# Tuning a minibinder against very short patch repair endonuclease

The target is bacterial very short patch repair endonuclease.

Target sequence: MSPEKRSAVMARIKGRDTGPERAVAEALRARGWDFETHARDLPGRPDILFREAGVAVFVDGDFWHGWKFPQWKDKLSEKWEAKIEANRQRDARNFRRLRRAGWRVVRIWEHQIGRDLPACIARIESLLPPCDGACIGSVTTRG

Starting binder sequence: MSKKEKAEMLKEILRIGMRALYEIGKMIYEVENKEEVMEDYMDLKEFVINVLKEYLEALEKLQ

The predicted pose of the binder on its target:
Amino acid sequence: MSPEKRSAVMARIKGRDTGPERAVAEALRARGWDFETHARDLPGRPDILFREAGVAVFVDGDFWHGWKFPQWKDKLSEKWEAKIEANRQRDARNFRRLRRAGWRVVRIWEHQIGRDLPACIARIESLLPPCDGACIGSVTTRG
Amino acid sequence: MSKKEKAEMLKEILRIGMRALYEIGKMIYEVENKEEVMEDYMDLKEFVINVLKEYLEALEKLQ
Repeated sequence: MSPEKRSAVMARIKGRDTGPERAVAEALRARGWDFETHARDLPGRPDILFREAGVAVFVDGDFWHGWKFPQWKDKLSEKWEAKIEANRQRDARNFRRLRRAGWRVVRIWEHQIGRDLPACIARIESLLPPCDGACIGSVTTRG
Repeated sequence: MSKKEKAEMLKEILRIGMRALYEIGKMIYEVENKEEVMEDYMDLKEFVINVLKEYLEALEKLQ
């Protein structure tokens, strides 16, 4: 296996271009939203970015980003525990930096997508500004 | 914590570990040098197996 394929698999583990991330992006596009993916110019490189609305979306894997980590951290090897804790602290710093810069940060956990993708989409949409005159399928610009 | 709450917690931890193990397991089929991935896989496998044992024990105690 080439180094490039290995890097792509590792990126998948880190939550980039994952199945859950793709499902969220596709659902948002099907509802007519325009957004950036994998924004490299912002802390944490949000998976989905509504730049004009000021909303940054992170689609995070439960294990790698430590969903309820205090409940299971002591069951891991020291190596894995340290990896997950470092990720958790990096996330907290990145979210704090984004919020201080005026961004609204939405974190969608992988299991939440598996349980109820429509609810995840509704959470994102609840933070987006109202549409100018038509919310569903509209491309009318404000102004 | 109630016996039911403990069982539900272990179930969630098991789901989290199983998902991670599944993804790392796929890497084993795709990498040329398995040794780096195998160490991470084996540690994660041990975590999952131990959580599974705890979960099954917790279920047996629910009566």

All structures and binding changes here are computed, not measured.

## The binder's loop and flanking helices

The first trial makes the binder mutation E32M, and predicted affinity drops sharply relative to the parent, the best design so far. Glu32, in the loop between the binder's two helices, has no steady target contact, and methionine only grazes target Lys5. Elsewhere, binder Asp43 loses target Ser77, and binder Glu23 nears the like-charged target Glu110, so the cost may be indirect.

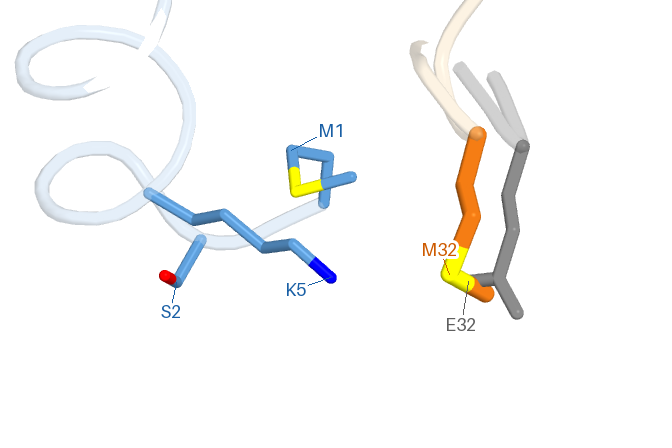
E32M near target Lys5, with the old side chain gray, the new one orange and target residues blue. Each close-up shows one of several predicted models, with close polar atoms joined by dashes; the discussion ignores those that don't recur across predictions.

On this prediction, Y29F, E32Q and F47Y together would make binding much weaker, with no reliable placement of the binder. Of the replaced residues, only Phe47 on helix 2 steadily touches the target, at Trp72, Lys75 and Leu76. An added hydroxyl might fit poorly there, but its effect is not isolated.

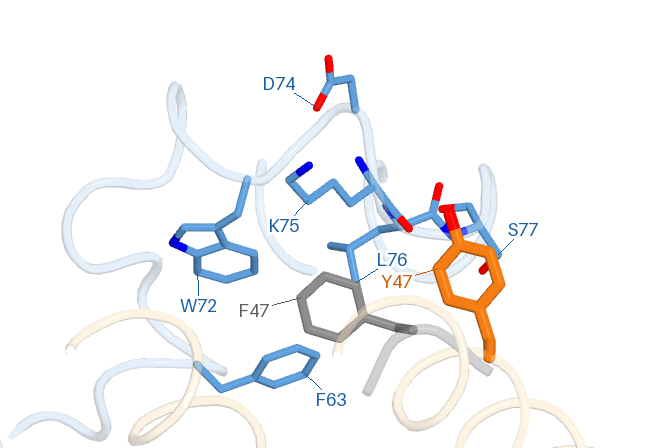
F47Y overlaid on the parent's pose, beside target Trp72, Lys75 and Leu76.

The E32P mutant should bind more avidly than the parent, and it becomes the new parent. Proline merely brushes target Arg12, but the binder shifts, bringing its Ala20 and Ile24 against target Trp64 while its Met27 leaves target Met10. Proline restricts the backbone, so it may help by shaping the loop and repositioning helix 1.

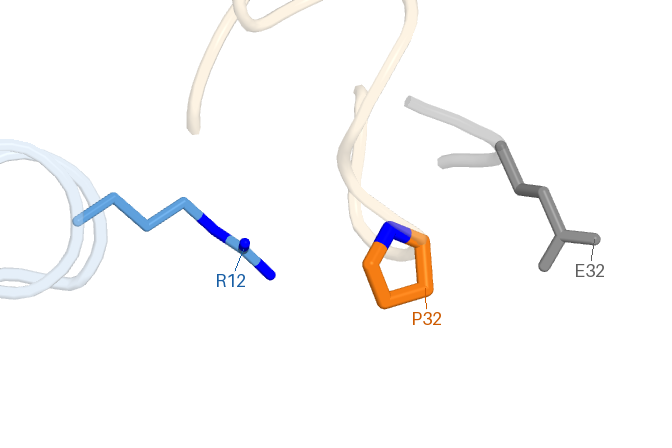
E32P near target Arg12, with the old binder overlaid on the new pose.

## The acidic patch on helix 2

D40H likely makes a far looser binder. Binder Asp40 forms salt bridges with target Lys79 and Lys83 and rests against target Val9 and Trp80. Histidine keeps the Trp80 contact and a backbone hydrogen bond to it, but loses the rest. A mostly neutral ring is probably a poor substitute for a carboxylate beside these lysines.

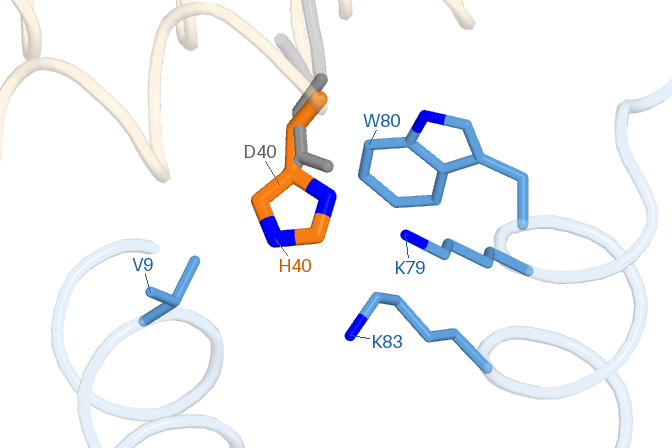
D40H with target Val9, Lys79, Trp80 and Lys83.

Combining I13M, D40M and L44A probably leaves the binder holding much less tightly, and no dependable complex emerges. In the parent, Ile13 meets target Trp72 and Leu44 meets target Phe63. Removing the charge of binder Asp40 and shortening Leu44 are both plausible costs, though the trial cannot apportion blame.

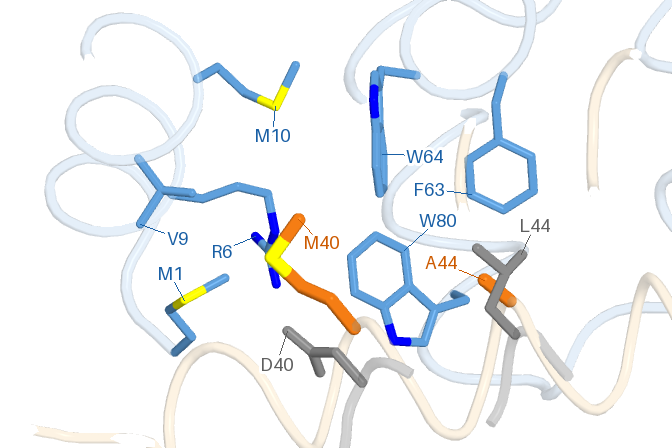
D40M and L44A with target residues including Val9, Phe63 and Trp80.

Predicted affinity after E39D, D40E and F47H stands far below the parent's, and the binding geometry is uncertain. Binder Glu39, like Asp40, pairs with target Lys79 in the parent. Both acid swaps preserve charge but alter reach, which could disrupt the salt bridges. Histidine also offers target Leu76 a more polar partner than phenylalanine does.

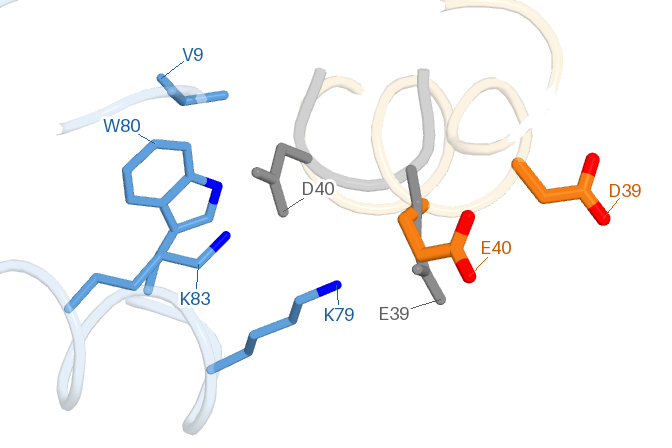
D40E and E39D overlaid on the parent's pose, near target Lys79, Trp80 and Lys83.

## Around the target's aromatic residues

With R15W, I16N and L44Q, computed affinity falls steeply, and the binder cannot be placed with confidence. The parent's Arg15 forms a salt bridge with target Asp62, while its Ile16 and Leu44 lie against target Phe63. These mutations remove that positive charge and put polar amides where hydrocarbon met an aromatic ring.

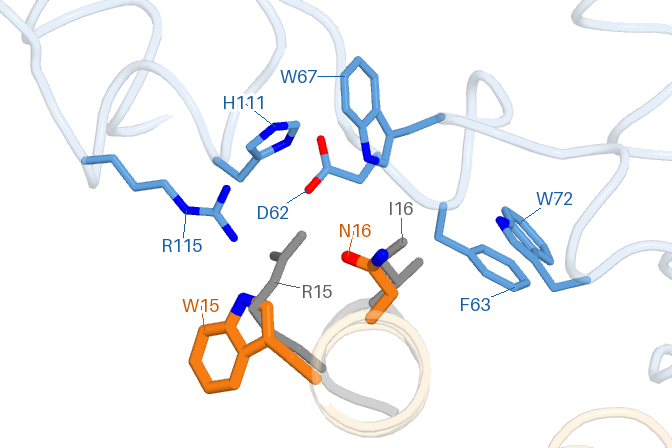
I16N and R15W overlaid on the parent's pose, near target Asp62, Phe63 and His111.

I16N alone is predicted to make binding much weaker. Isoleucine touches target Asp62 and Phe63, whereas asparagine retains only Phe63. The binder shifts: its Arg15 loses target Asp62 and His111, and its Glu12 approaches the like-charged Asp62. Ile16 therefore seems to seat helix 1 so that neighboring charges can pair.

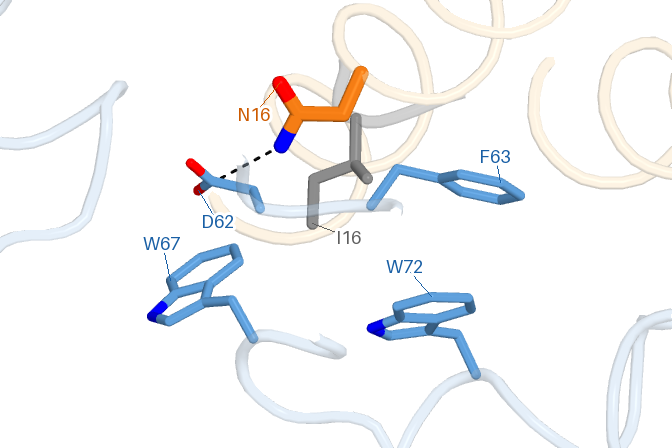
I16N with target Asp62, Phe63, Trp67 and Trp72.

The mutant carrying I16Y, V31D and F47D should bind far less avidly than the parent. Its contacts cannot be read reliably, but the old ones offer clues. Tyrosine may be too bulky for the space beside target Phe63, and Asp47 gives up the ring that met target Lys75 and Leu76. The effect of replacing binder Val31, which touched target Arg12, is unresolved.

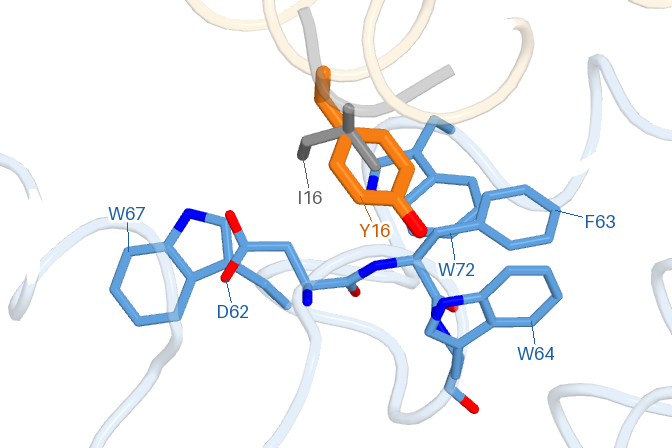
I16Y overlaid on the parent's pose, among target Asp62, Phe63, Trp64 and Trp72.

Together, I24V, P32E and F47K likely make the binder neither tighter nor looser, so the parent stays. Valine keeps target Trp64 and Trp80 but loses Val9, and the restored Glu32 has no steady partner. Lys47 lies along target Lys75, Leu76 and Ser77, perhaps using its long hydrocarbon stem in place of the ring. In the shifted pose, binder Asp43 gains a hydrogen bond to target Ser77 and binder Leu44 reaches target Trp80. Such gains may offset the loss of proline.

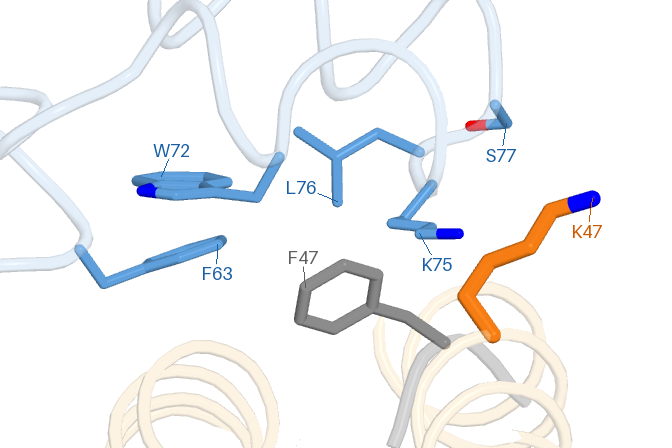
F47K beside target Lys75, Leu76 and Ser77.

L44W probably leaves the binder gripping much less tightly, with no trustworthy bound arrangement. Leucine fits against target Phe63 in the parent. Tryptophan is also hydrophobic but considerably larger, so crowding is a reasonable explanation.

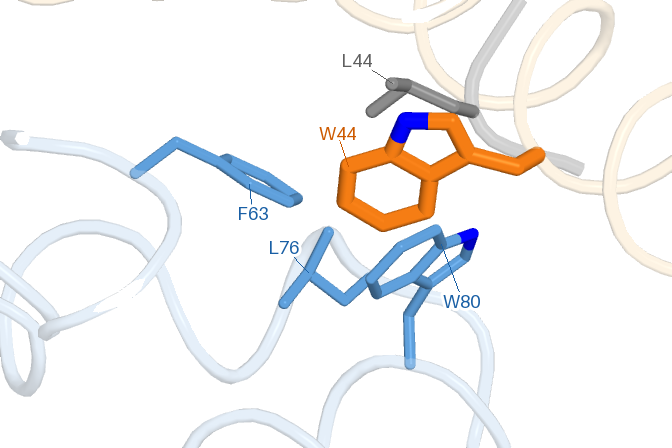
L44W overlaid on the parent's pose, near target Phe63, Leu76 and Trp80.

Modelled affinity after G17M, A20G and K34P stands above the parent's, and all three are carried forward. Where Gly17 had no steady contact, Met17 reaches target Trp72 and Lys75. Ala20 lay against target Phe63 and Trp64, but glycine only skims Phe63, and position 34 has no steady contact before or after. Binder Asp43 also gains a hydrogen bond to target Ser77 and contact with Trp80. The added nonpolar surface at 17 is an appealing explanation, but no mutation here is tested alone.

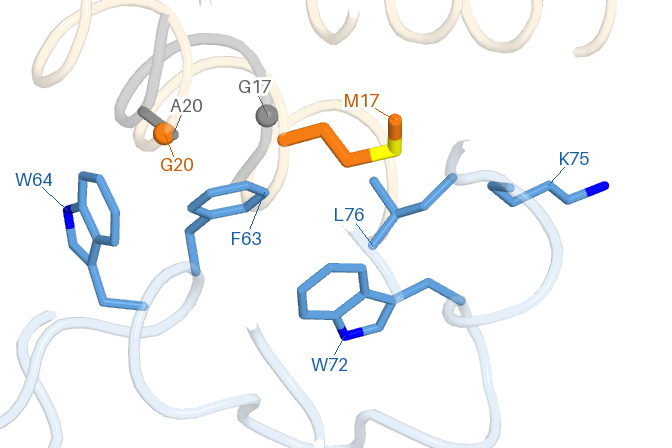
G17M and A20G with target Phe63, Trp64, Trp72 and Lys75.

Following M17L, predicted affinity is roughly maintained, and the parent keeps methionine. Leucine still meets target Trp72 and trades Lys75 for Phe63. Binder Asp40 loses its backbone hydrogen bond to target Trp80, while binder Asp43 gains a salt bridge to target Lys79. Either hydrophobic side chain appears to suit this aromatic surface.

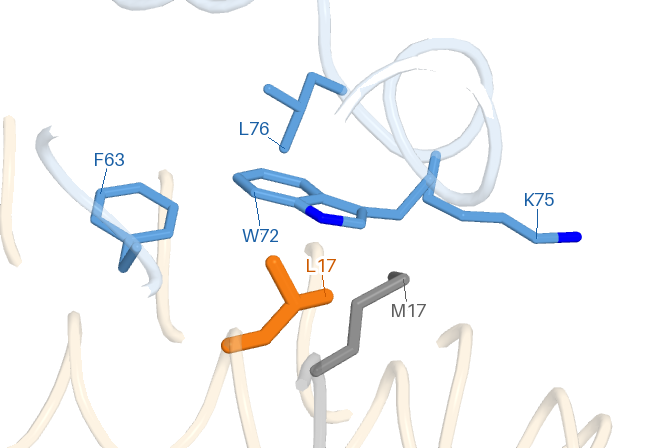
M17L among target Phe63, Trp72 and Lys75.

## The end of helix 1 and the interface rim

By the model's estimate, E30A would make binding little different, and it is not kept. Binder Glu30 has a backbone hydrogen bond to target Arg12 and a salt bridge with target Arg16. Alanine loses both and touches target Ile13 instead. Binder Lys26 also no longer sits near the like-charged Arg16, which may compensate.

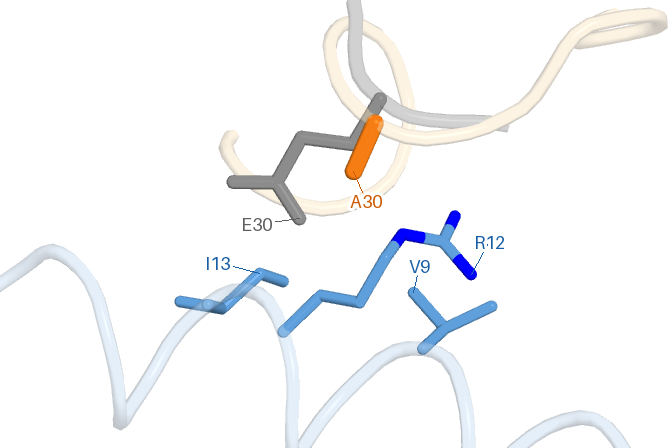
E30A near target Val9, Arg12 and Ile13, with the old binder overlaid on the new pose.

The mutant combining M18Q, E30Y and F47K should bind far less avidly, and its position on the target is unresolved. In the parent, Met18 has no steady target contact, Glu30 engages target Arg12 and Arg16, and Phe47 meets target Lys75, Leu76 and Ser77. Lys47 was tolerated earlier in different company, and the contacts do not reveal which mutation or combination is costly.

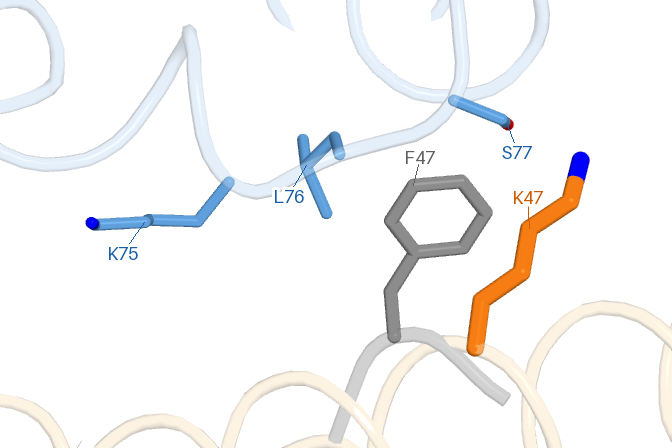
F47K overlaid on the parent's pose, beside target Lys75, Leu76 and Ser77.

E30D likely gives a binder about as tight as the parent, which is retained. Aspartate keeps the charge but is shorter, and it makes no steady target contact. Losing target Arg12 and Arg16 so cheaply suggests that these interactions add little, as is common for polar pairs exposed to water.

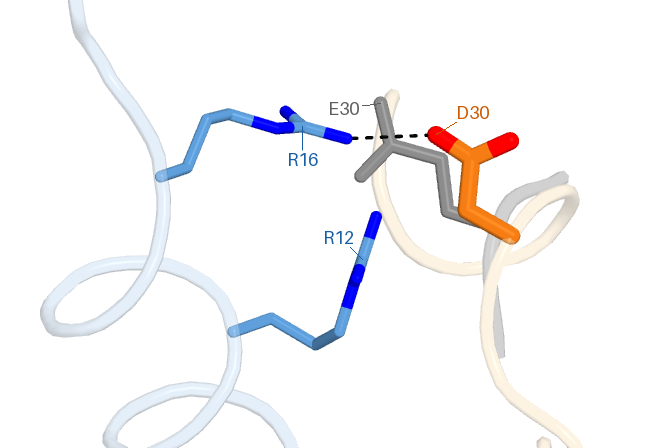
E30D with target Arg12 and Arg16.

E30R probably leaves the binder holding about as tightly, and the parent again stays. Arginine loses the glutamate's interactions and sets a positive charge near target Arg16, while binder Lys26 ceases to be close to that residue. One repulsion may simply replace another.

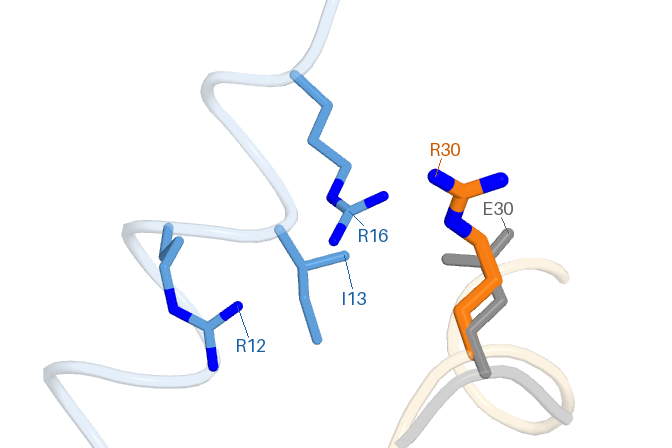
E30R with target Arg12, Ile13 and Arg16.

## The whole interface

The best design carries G17M, A20G, E32P and K34P. It is predicted to bind more tightly than the starting design, with a confidently modelled interface.

Final binder sequence: MSKKEKAEMLKEILRIMMRGLYEIGKMIYEVPNPEEVMEDYMDLKEFVINVLKEYLEALEKLQ

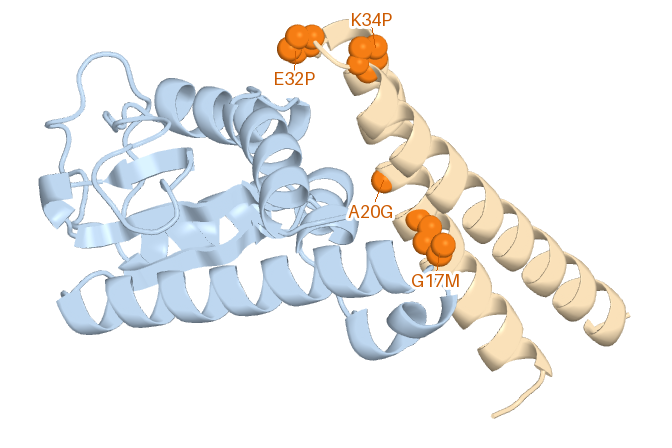
The final complex, with the target pale blue, the binder pale orange and side chains that differ from the start as orange spheres.

The predictions favor a binder that covers target Phe63, Trp64, Trp72 and Trp80 with medium-sized hydrophobic side chains: Ile13, Ile16, Ile24, Leu44, and methionine or leucine at 17. Around them, they favor binder Asp40 against target Lys79 and Lys83. The best design also pairs its Arg15, Arg19 and Glu54 with target Asp62, Glu110 and Lys75, respectively, though none of these is tested alone.

In the binder's loop, the predictions prefer proline at 32. Phenylalanine suits position 47, with lysine tolerated in one combination, and position 30 accepts alanine or either charge. The changes they most clearly advise against are a polar amide at 16, a bulky ring at 44, methionine at 32 and loss of the carboxylate at 40.